# A minibinder against a HemS/ChuX domain

The binder covered an exposed strand of its target, the hydrophobic surface beside it and several arginines around the rim. The target was a haemin-degrading HemS/ChuX domain-containing protein from Rhodobacterales, and the binder was a 93-residue miniprotein. All structures here were modeled, and every effect on binding is a prediction drawn from them.

Target sequence: MTDTHQFNTLVRRRKMNRLGAYRVVGAPHARRLAVAASDALFHGVRDRVLAVMLFVGNMGCIQIHSGPVQVLTLAGPWLNVMDARFNLHLRADHVAEVWAVFKPTKRGEALSVEAFDAQGALIYQCFGMRADRGGDPDAWAQLVAGLPA

Starting binder sequence: SSDDDGVVVAETITVDGLKFRIQVTPVDEDDDREYSVEMRVLDEEENRYIVYLIDEDGEVVGTVVFIVDEDGNYEPDDETDIANFHITIYLLR

Predicted complex (target, then binder):
Amino acid sequence: MTDTHQFNTLVRRRKMNRLGAYRVVGAPHARRLAVAASDALFHGVRDRVLAVMLFVGNMGCIQIHSGPVQVLTLAGPWLNVMDARFNLHLRADHVAEVWAVFKPTKRGEALSVEAFDAQGALIYQCFGMRADRGGDPDAWAQLVAGLPA
Amino acid sequence: SSDDDGVVVAETITVDGLKFRIQVTPVDEDDDREYSVEMRVLDEEENRYIVYLIDEDGEVVGTVVFIVDEDGNYEPDDETDIANFHITIYLLR
Repeated sequence: MTDTHQFNTLVRRRKMNRLGAYRVVGAPHARRLAVAASDALFHGVRDRVLAVMLFVGNMGCIQIHSGPVQVLTLAGPWLNVMDARFNLHLRADHVAEVWAVFKPTKRGEALSVEAFDAQGALIYQCFGMRADRGGDPDAWAQLVAGLPA
Repeated sequence: SSDDDGVVVAETITVDGLKFRIQVTPVDEDDDREYSVEMRVLDEEENRYIVYLIDEDGEVVGTVVFIVDEDGNYEPDDETDIANFHITIYLLR
């Protein structure tokens, strides 16, 4: 059993704060990025035409977008996704930490980019799509590896 | 918005004493197929749930797996396997 498998169990069953767990685990399973990586992620996903799975949630609601991100605009502190079937309005100035996280799944290991606010609350998680679902895992990994740290 | 032109599923489902509103929109604007959803409890102790997205031929075309924690926050599960859809799941009272 690897530390990554135990990590997922601990987060779910021990009510461990997600960000705190990443800081304890550290490299190679969790790697801190620069705050600028959040904007670079969205622009990179658009520019490389990568299909992603994006999770955004709070108390009472979770939204899952699986597909491309095509239309980005900046308006003051806001980064906006303005796709026809996907609208997201992100306060970029609320992003305090960004992490690249390598997680085990039943289908192998998954790479996510996750953003947190100044209180350590999760803002979003973004995963690359699997090849058999129209994604490009190698291109996703290259994008994530190139994000500012 | 009040304009739901893209929404192909809007269902309220009660499982495990919780009431969920599920809305599904295909990302492909040309997708005019009919869809339905089914929802089950995967693990009662962990409050782990699955939503099956089913096409008009009765085939499962995607799944969304998530956990509702003790405070009512939703946590996605990385076993979610769905492509080219936008999905919203609301916890109702």

In the starting model, the binder's last strand paired through its backbone with target Gly60, Ile62, Ile64 and Ser66. Each variant was compared with the parent sequence, meaning the best design up to that point. Mutations always refer to the binder.

## The strand beside the pairing edge and the flanking loops

Y74K replaced a strand tyrosine that rested on target Gly60, Cys61 and Ile62. The mutation was predicted to be binding-neutral and was not kept. Lysine covered the same residues and added a hydrogen bond to the backbone of target Met59, so its long aliphatic stem could apparently stand in for the ring.

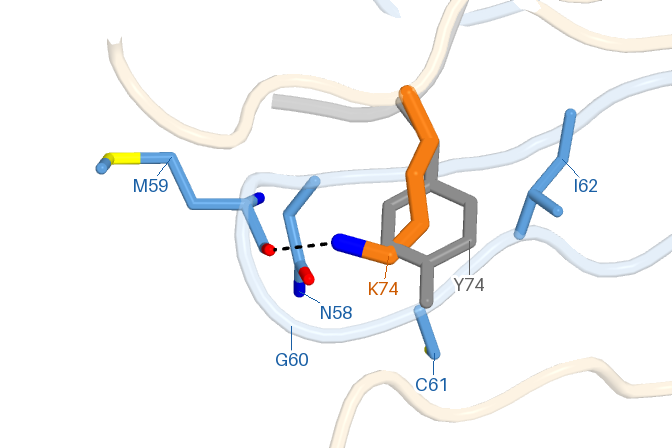
Y74K beside target Met59, Gly60, Cys61 and Ile62, with the old side chain gray, the new one orange and target residues blue. The close-ups each come from a single predicted structure, whose polar contacts are dashed; the text counts only contacts that most of the models share.

S1N changed the N-terminal serine, which had no stable contact with the target. The modeled association seemed to hold, and the parent sequence stayed. Asparagine found no steady partner either.

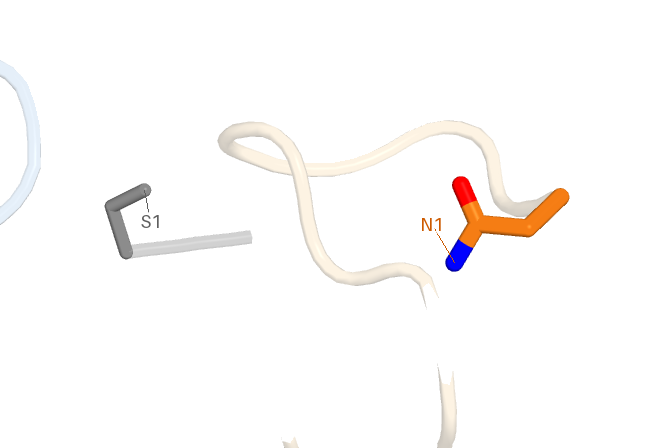
S1N, with the old binder laid onto the new pose and no target residue close enough to draw.

P76G, D78A, E79Q and A83Y were made together. Pro76 had packed on target Phe55 and Ile62, Asp78 on Thr105 and Ala83 on Arg133, while Glu79 grazed Lys106. The set yielded a far looser predicted binder and was discarded. No reliable pose emerged, so the damage could not be traced to any one mutation.

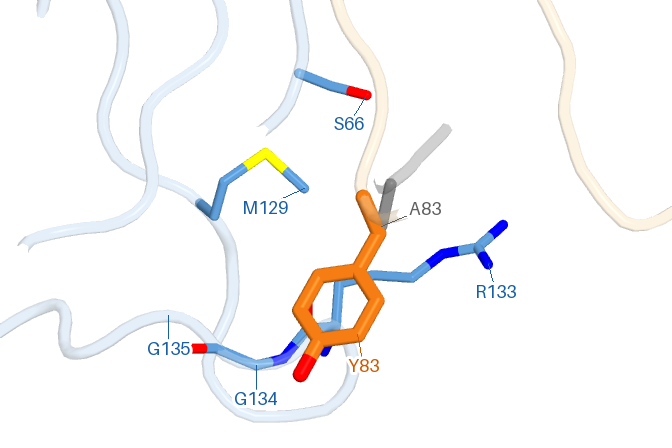
A83Y near target Ser66, Met129 and Arg133, with the variant laid onto the earlier pose.

The next variant combined D28E, E79R, D81T and A83R. Asp28 and Glu79 had brushed target Arg85 and Lys106, respectively; Asp81 had formed salt bridges with target Arg130 and Arg133, and Ala83 had leaned on Arg133. Predicted binding was looser, and the variant was dropped. Glu28 made a backbone hydrogen bond to target Arg85 and Arg83 bonded to the backbone of target Arg133, but Thr81 lost the salt bridges and Arg79 lay near target Lys106. Making this loop more positive probably suited its basic surroundings poorly.

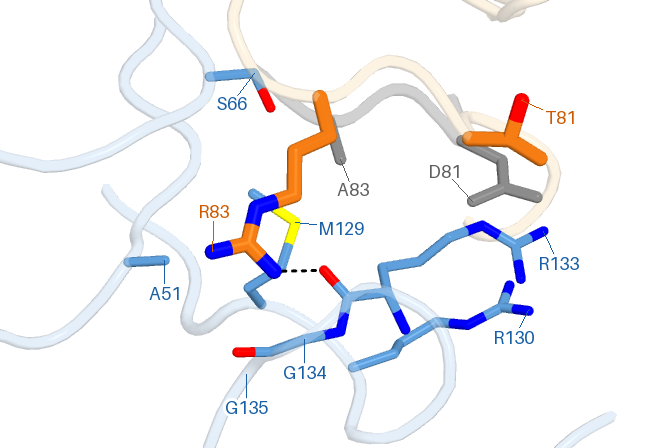
A83R and D81T near target Met129, Arg130, Arg133 and Gly134.

Y74K was then paired with P76G, replacing residues that together covered target Phe55 and Gly60 through Ile62. Modeling suggested that the pair greatly loosened binding, and it was rejected. No dependable complex was obtained. Since Y74K alone had been neutral, suspicion fell on Gly76, alone or with the lysine, in this particular background.

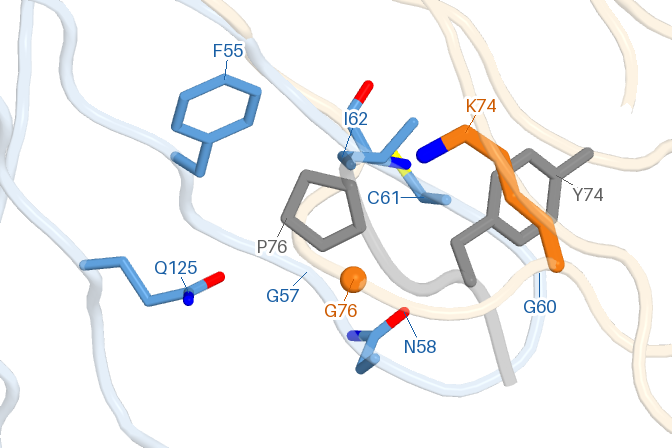
Y74K and P76G near target Phe55, Cys61 and Ile62, with the variant laid onto the earlier pose.

G6Y and P76L altered a loop glycine that skimmed target Arg85 and the proline over target Phe55 and Ile62. The pair was a predicted gain for binding and became the parent sequence. Tyr6 packed on Arg85, while Leu76 kept the contact with Phe55. An aromatic ring can lie favorably against arginine, although the two mutations' contributions were not separated.

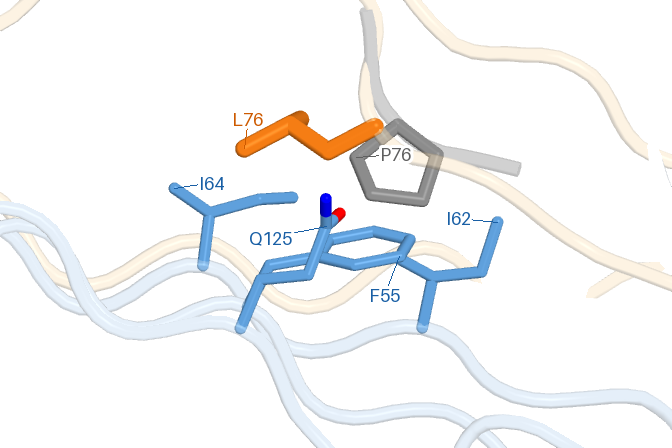
P76L beside target Phe55, Ile62, Ile64 and Gln125.

D3L, E79D, T80S and F85Y followed. Asp3 had no steady partner, Glu79 touched target Lys106 and Arg107, Thr80 packed on target Met53, and Phe85 paired through its backbone with target Ser66. The modeled association seemed to deteriorate, so the set was not kept. Leu3 reached target Arg85 and Phe86, Asp79 lost the Lys106 contact, and Ser80 and Tyr85 retained their partners. These contacts offered no clear explanation.

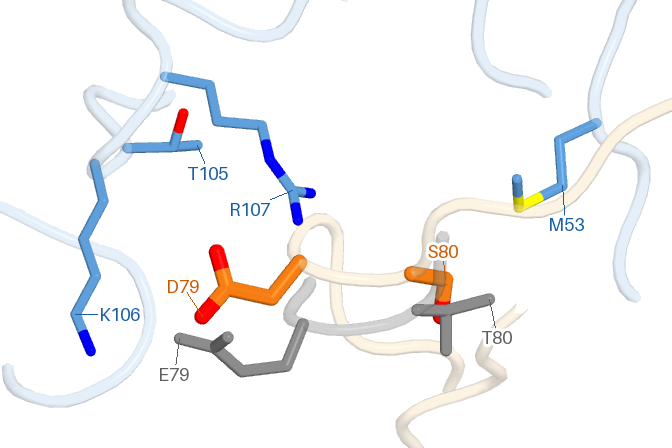
E79D and T80S near target Met53, Thr105, Lys106 and Arg107.

S1N was tried again in the new parent sequence, where the serine still lacked a stable contact. It yielded a predicted binder equivalent to the parent and was set aside. Asparagine only grazed target Asn87, consistent with a terminus that contributed little.

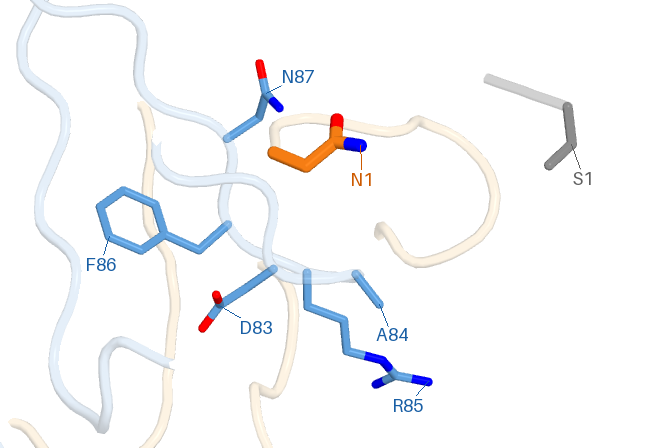
S1N near target Arg85, Phe86 and Asn87, with the old binder laid onto the new pose.

## The pairing strand and its surroundings

H86T replaced a histidine in the binder's last strand that hydrogen-bonded to target Gln63 and packed against it and target Phe86. The mutation produced tighter predicted binding and was carried forward. Threonine packed on target Gln63 and His65 and hydrogen-bonded to His65, while binder Thr88 gained a hydrogen bond to Gln63. A small, β-branched side chain favors strand geometry, and its hydroxyl probably suited these polar neighbors.

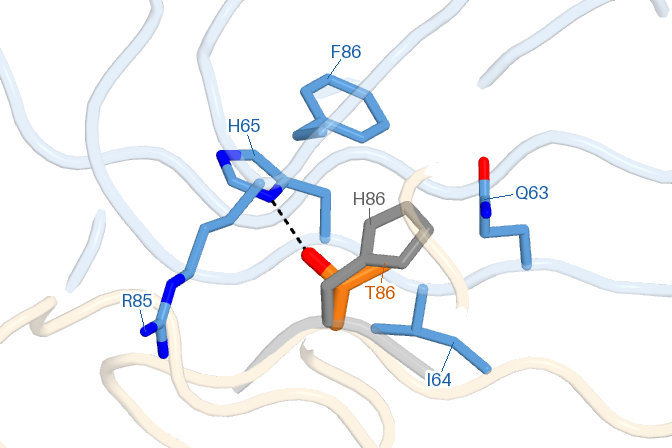
H86T beside target Gln63, His65 and Phe86.

Y74H, D81N, I82A and I89E came as a group. Tyr74 had covered target Gly60 through Ile62, and Asp81 had formed salt bridges with target Arg107, Arg130 and Arg133. Ile82 had made a backbone hydrogen bond to target Ser66, and Ile89 had paired with and packed on target Ile62. Modeling suggested greatly loosened binding, and the group was rejected. No trustworthy pose was found. Neutralizing Asp81 and placing a charge against target Ile62 were both plausible causes.

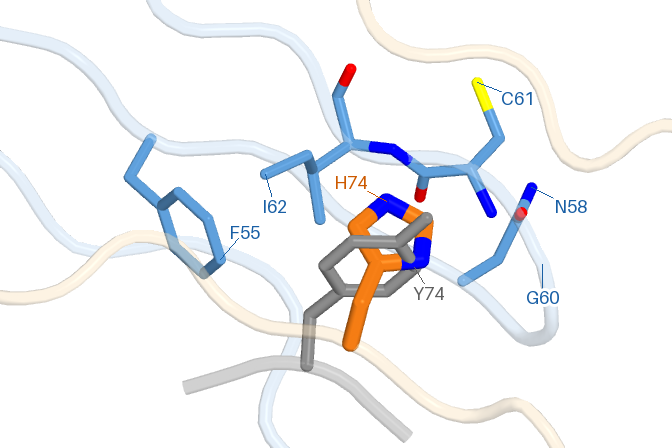
Y74H near target Gly60, Cys61 and Ile62, with the variant laid onto the earlier pose.

## The rim of the interface

Another variant carried D28Y, D69M, E75N and D78G. Asp28 had made a backbone hydrogen bond to target Arg85, Asp69 had no steady partner, Glu75 formed a salt bridge with target Arg18, and Asp78 rested on target Thr105. The set was predicted to be binding-neutral, leaving the parent sequence in place. Tyr28 only brushed the target, Met69 packed on target Val11 and Arg12, Asn75 hydrogen-bonded to Arg18, and the Gly78 backbone bonded to target Arg107. Gains and losses may have canceled.

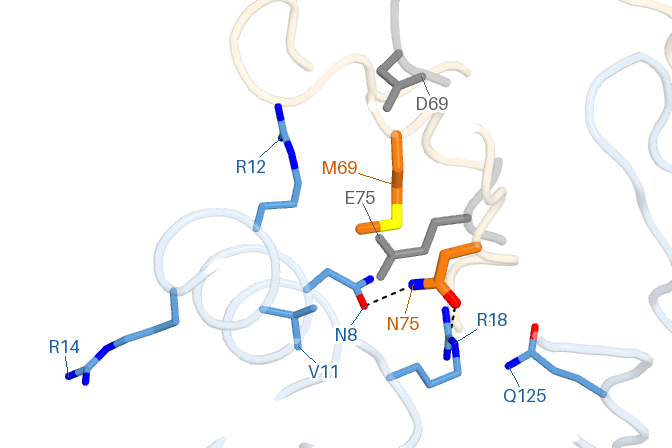
E75N and D69M near target Val11, Arg12 and Arg18.

D3S replaced an aspartate that hydrogen-bonded to target Asn87. The modeled association seemed to hold, and the mutation was not adopted. Serine made no lasting contact, suggesting that this peripheral bond was worth little.

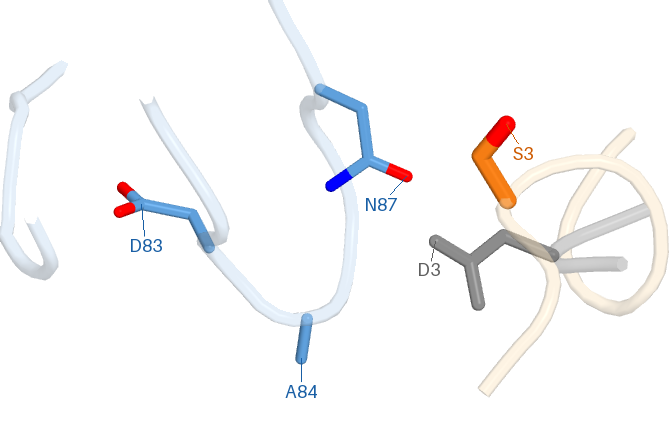
D3S near target Asp83, Ala84 and Asn87.

D69L, D71N, D78L and E79D were applied together. Asp69 had no stable contact, Asp71 grazed target Met59, Asp78 lay on target Thr105, and Glu79 formed a salt bridge with target Lys106. They yielded a predicted binder equivalent to the parent sequence, which was retained. Leu69 and Asn71 made only glancing contacts, Asp79 kept the salt bridge, and Leu78 packed on target Thr4, Thr105 and Phe127. Binder Val64 lost its contact with target Ile64, perhaps offsetting the added packing.

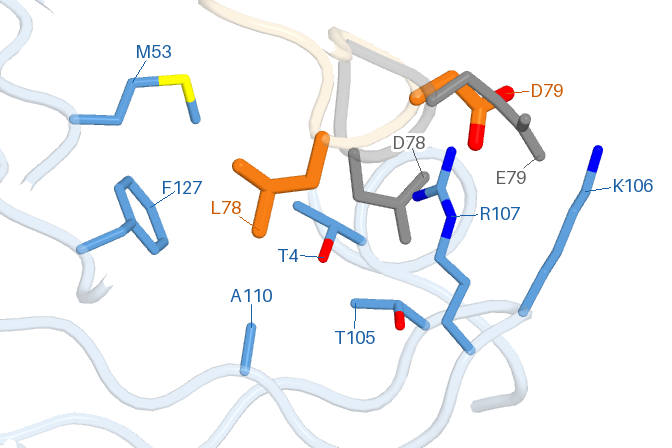
D78L and E79D near target Thr4, Thr105, Lys106 and Phe127.

P26E replaced a strand proline whose backbone hydrogen-bonded to target Arg85. It produced looser predicted binding and was dropped. Glutamate preserved that bond but formed no salt bridge with the arginine. The contacts did not explain the loss; proline may have helped hold the local backbone in shape.

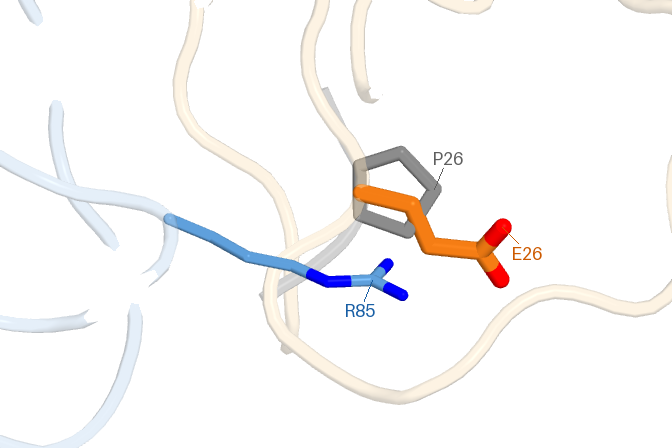
P26E beside target Arg85.

Y6D, Y74K, L76G and Y90F were introduced together. Tyr6 had packed on target Arg85, Tyr74 on Gly60 through Ile62, Leu76 on Phe55, and Tyr90 on Cys61. The modeled complex suggested that the set tightened binding, and it became the parent sequence. Asp6 formed a salt bridge with Arg85, and Phe90 stayed on Cys61. Lys74 hydrogen-bonded to the backbones of target Asn58 and Met59, while the Gly76 backbone bonded to target Gln125.

Lys74 and Gly76 had fared very badly together in the starting sequence. Here they were accompanied by Asp6, Thr86 and Phe90, which may have stabilized a pose that could use their hydrogen bonds. No single mutation could be credited.

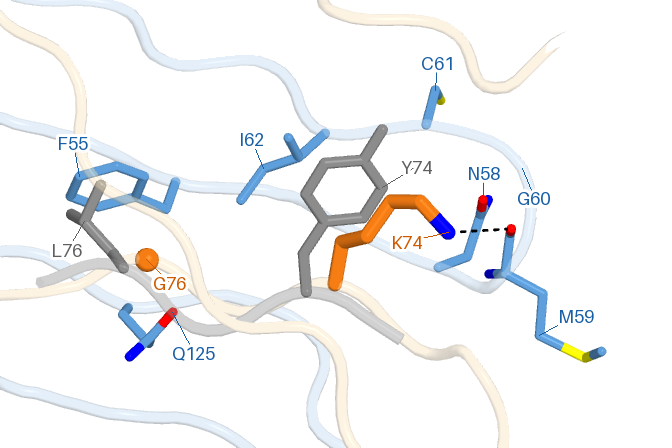
Y74K and L76G near target Phe55, Asn58, Met59, Ile62 and Gln125.

E29K reversed the charge of a loop residue that packed on target Arg85 and bonded to it through the backbone. The mutation was predicted to be binding-neutral and was not kept. Lysine lost the hydrogen bond but still packed on the arginine, suggesting that charge mattered little at this position.

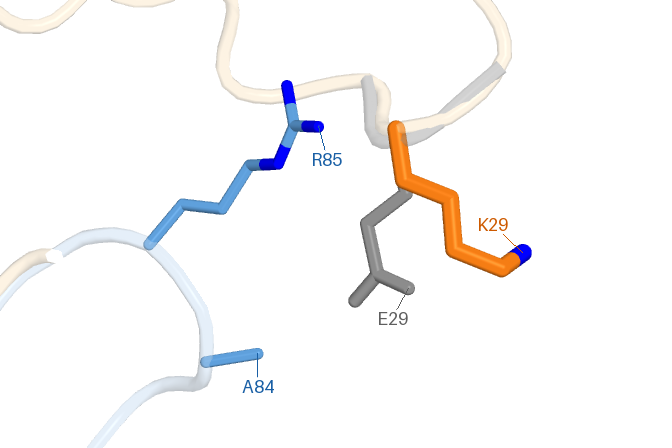
E29K beside target Ala84 and Arg85.

## The resulting complex

The best design differed from the start by G6D, Y74K, P76G, H86T and Y90F. Its predicted binding was far better, and its interface was modeled with confidence.

Final binder sequence: SSDDDDVVVAETITVDGLKFRIQVTPVDEDDDREYSVEMRVLDEEENRYIVYLIDEDGEVVGTVVFIVDEDGNKEGDDETDIANFTITIFLLR

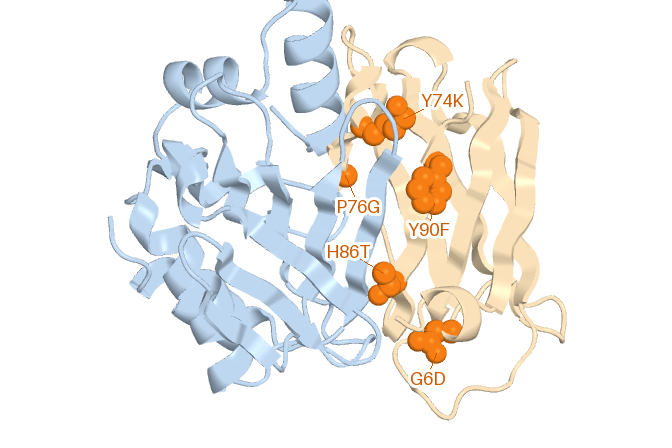
The whole final complex, with the target pale blue, the binder pale orange and side chains that differ from the start as orange spheres.

## What the predictions favored

The predictions favored a binder whose residues 84 to 91 paired along target Gly60 to Ser66. On that strand they preferred threonine at 86, facing target Gln63 and His65, and retained hydrophobic Ile89 against target Ile62 and an aromatic residue at 90 against target Cys61. Next door, Lys74 and Gly76 supplied hydrogen bonds, but the pair worked only in the later background.

Around the rim, the favored design set acidic side chains against target arginines: Asp6 against Arg85, Glu75 against Arg18, Glu79 against Arg107, and Asp81 against Arg130 and Arg133. Both variants that lost Asp81 had weaker predicted binding, although each carried other mutations. Binder positions 1 and 29 tolerated the substitutions tried, as did position 3 with serine.

The models argued against replacing Pro26 with glutamate and, less directly, against adding positive charge to the loop from 79 to 83 or putting a charge at 89. Extra hydrophobic contacts at the rim did not reliably improve predicted binding.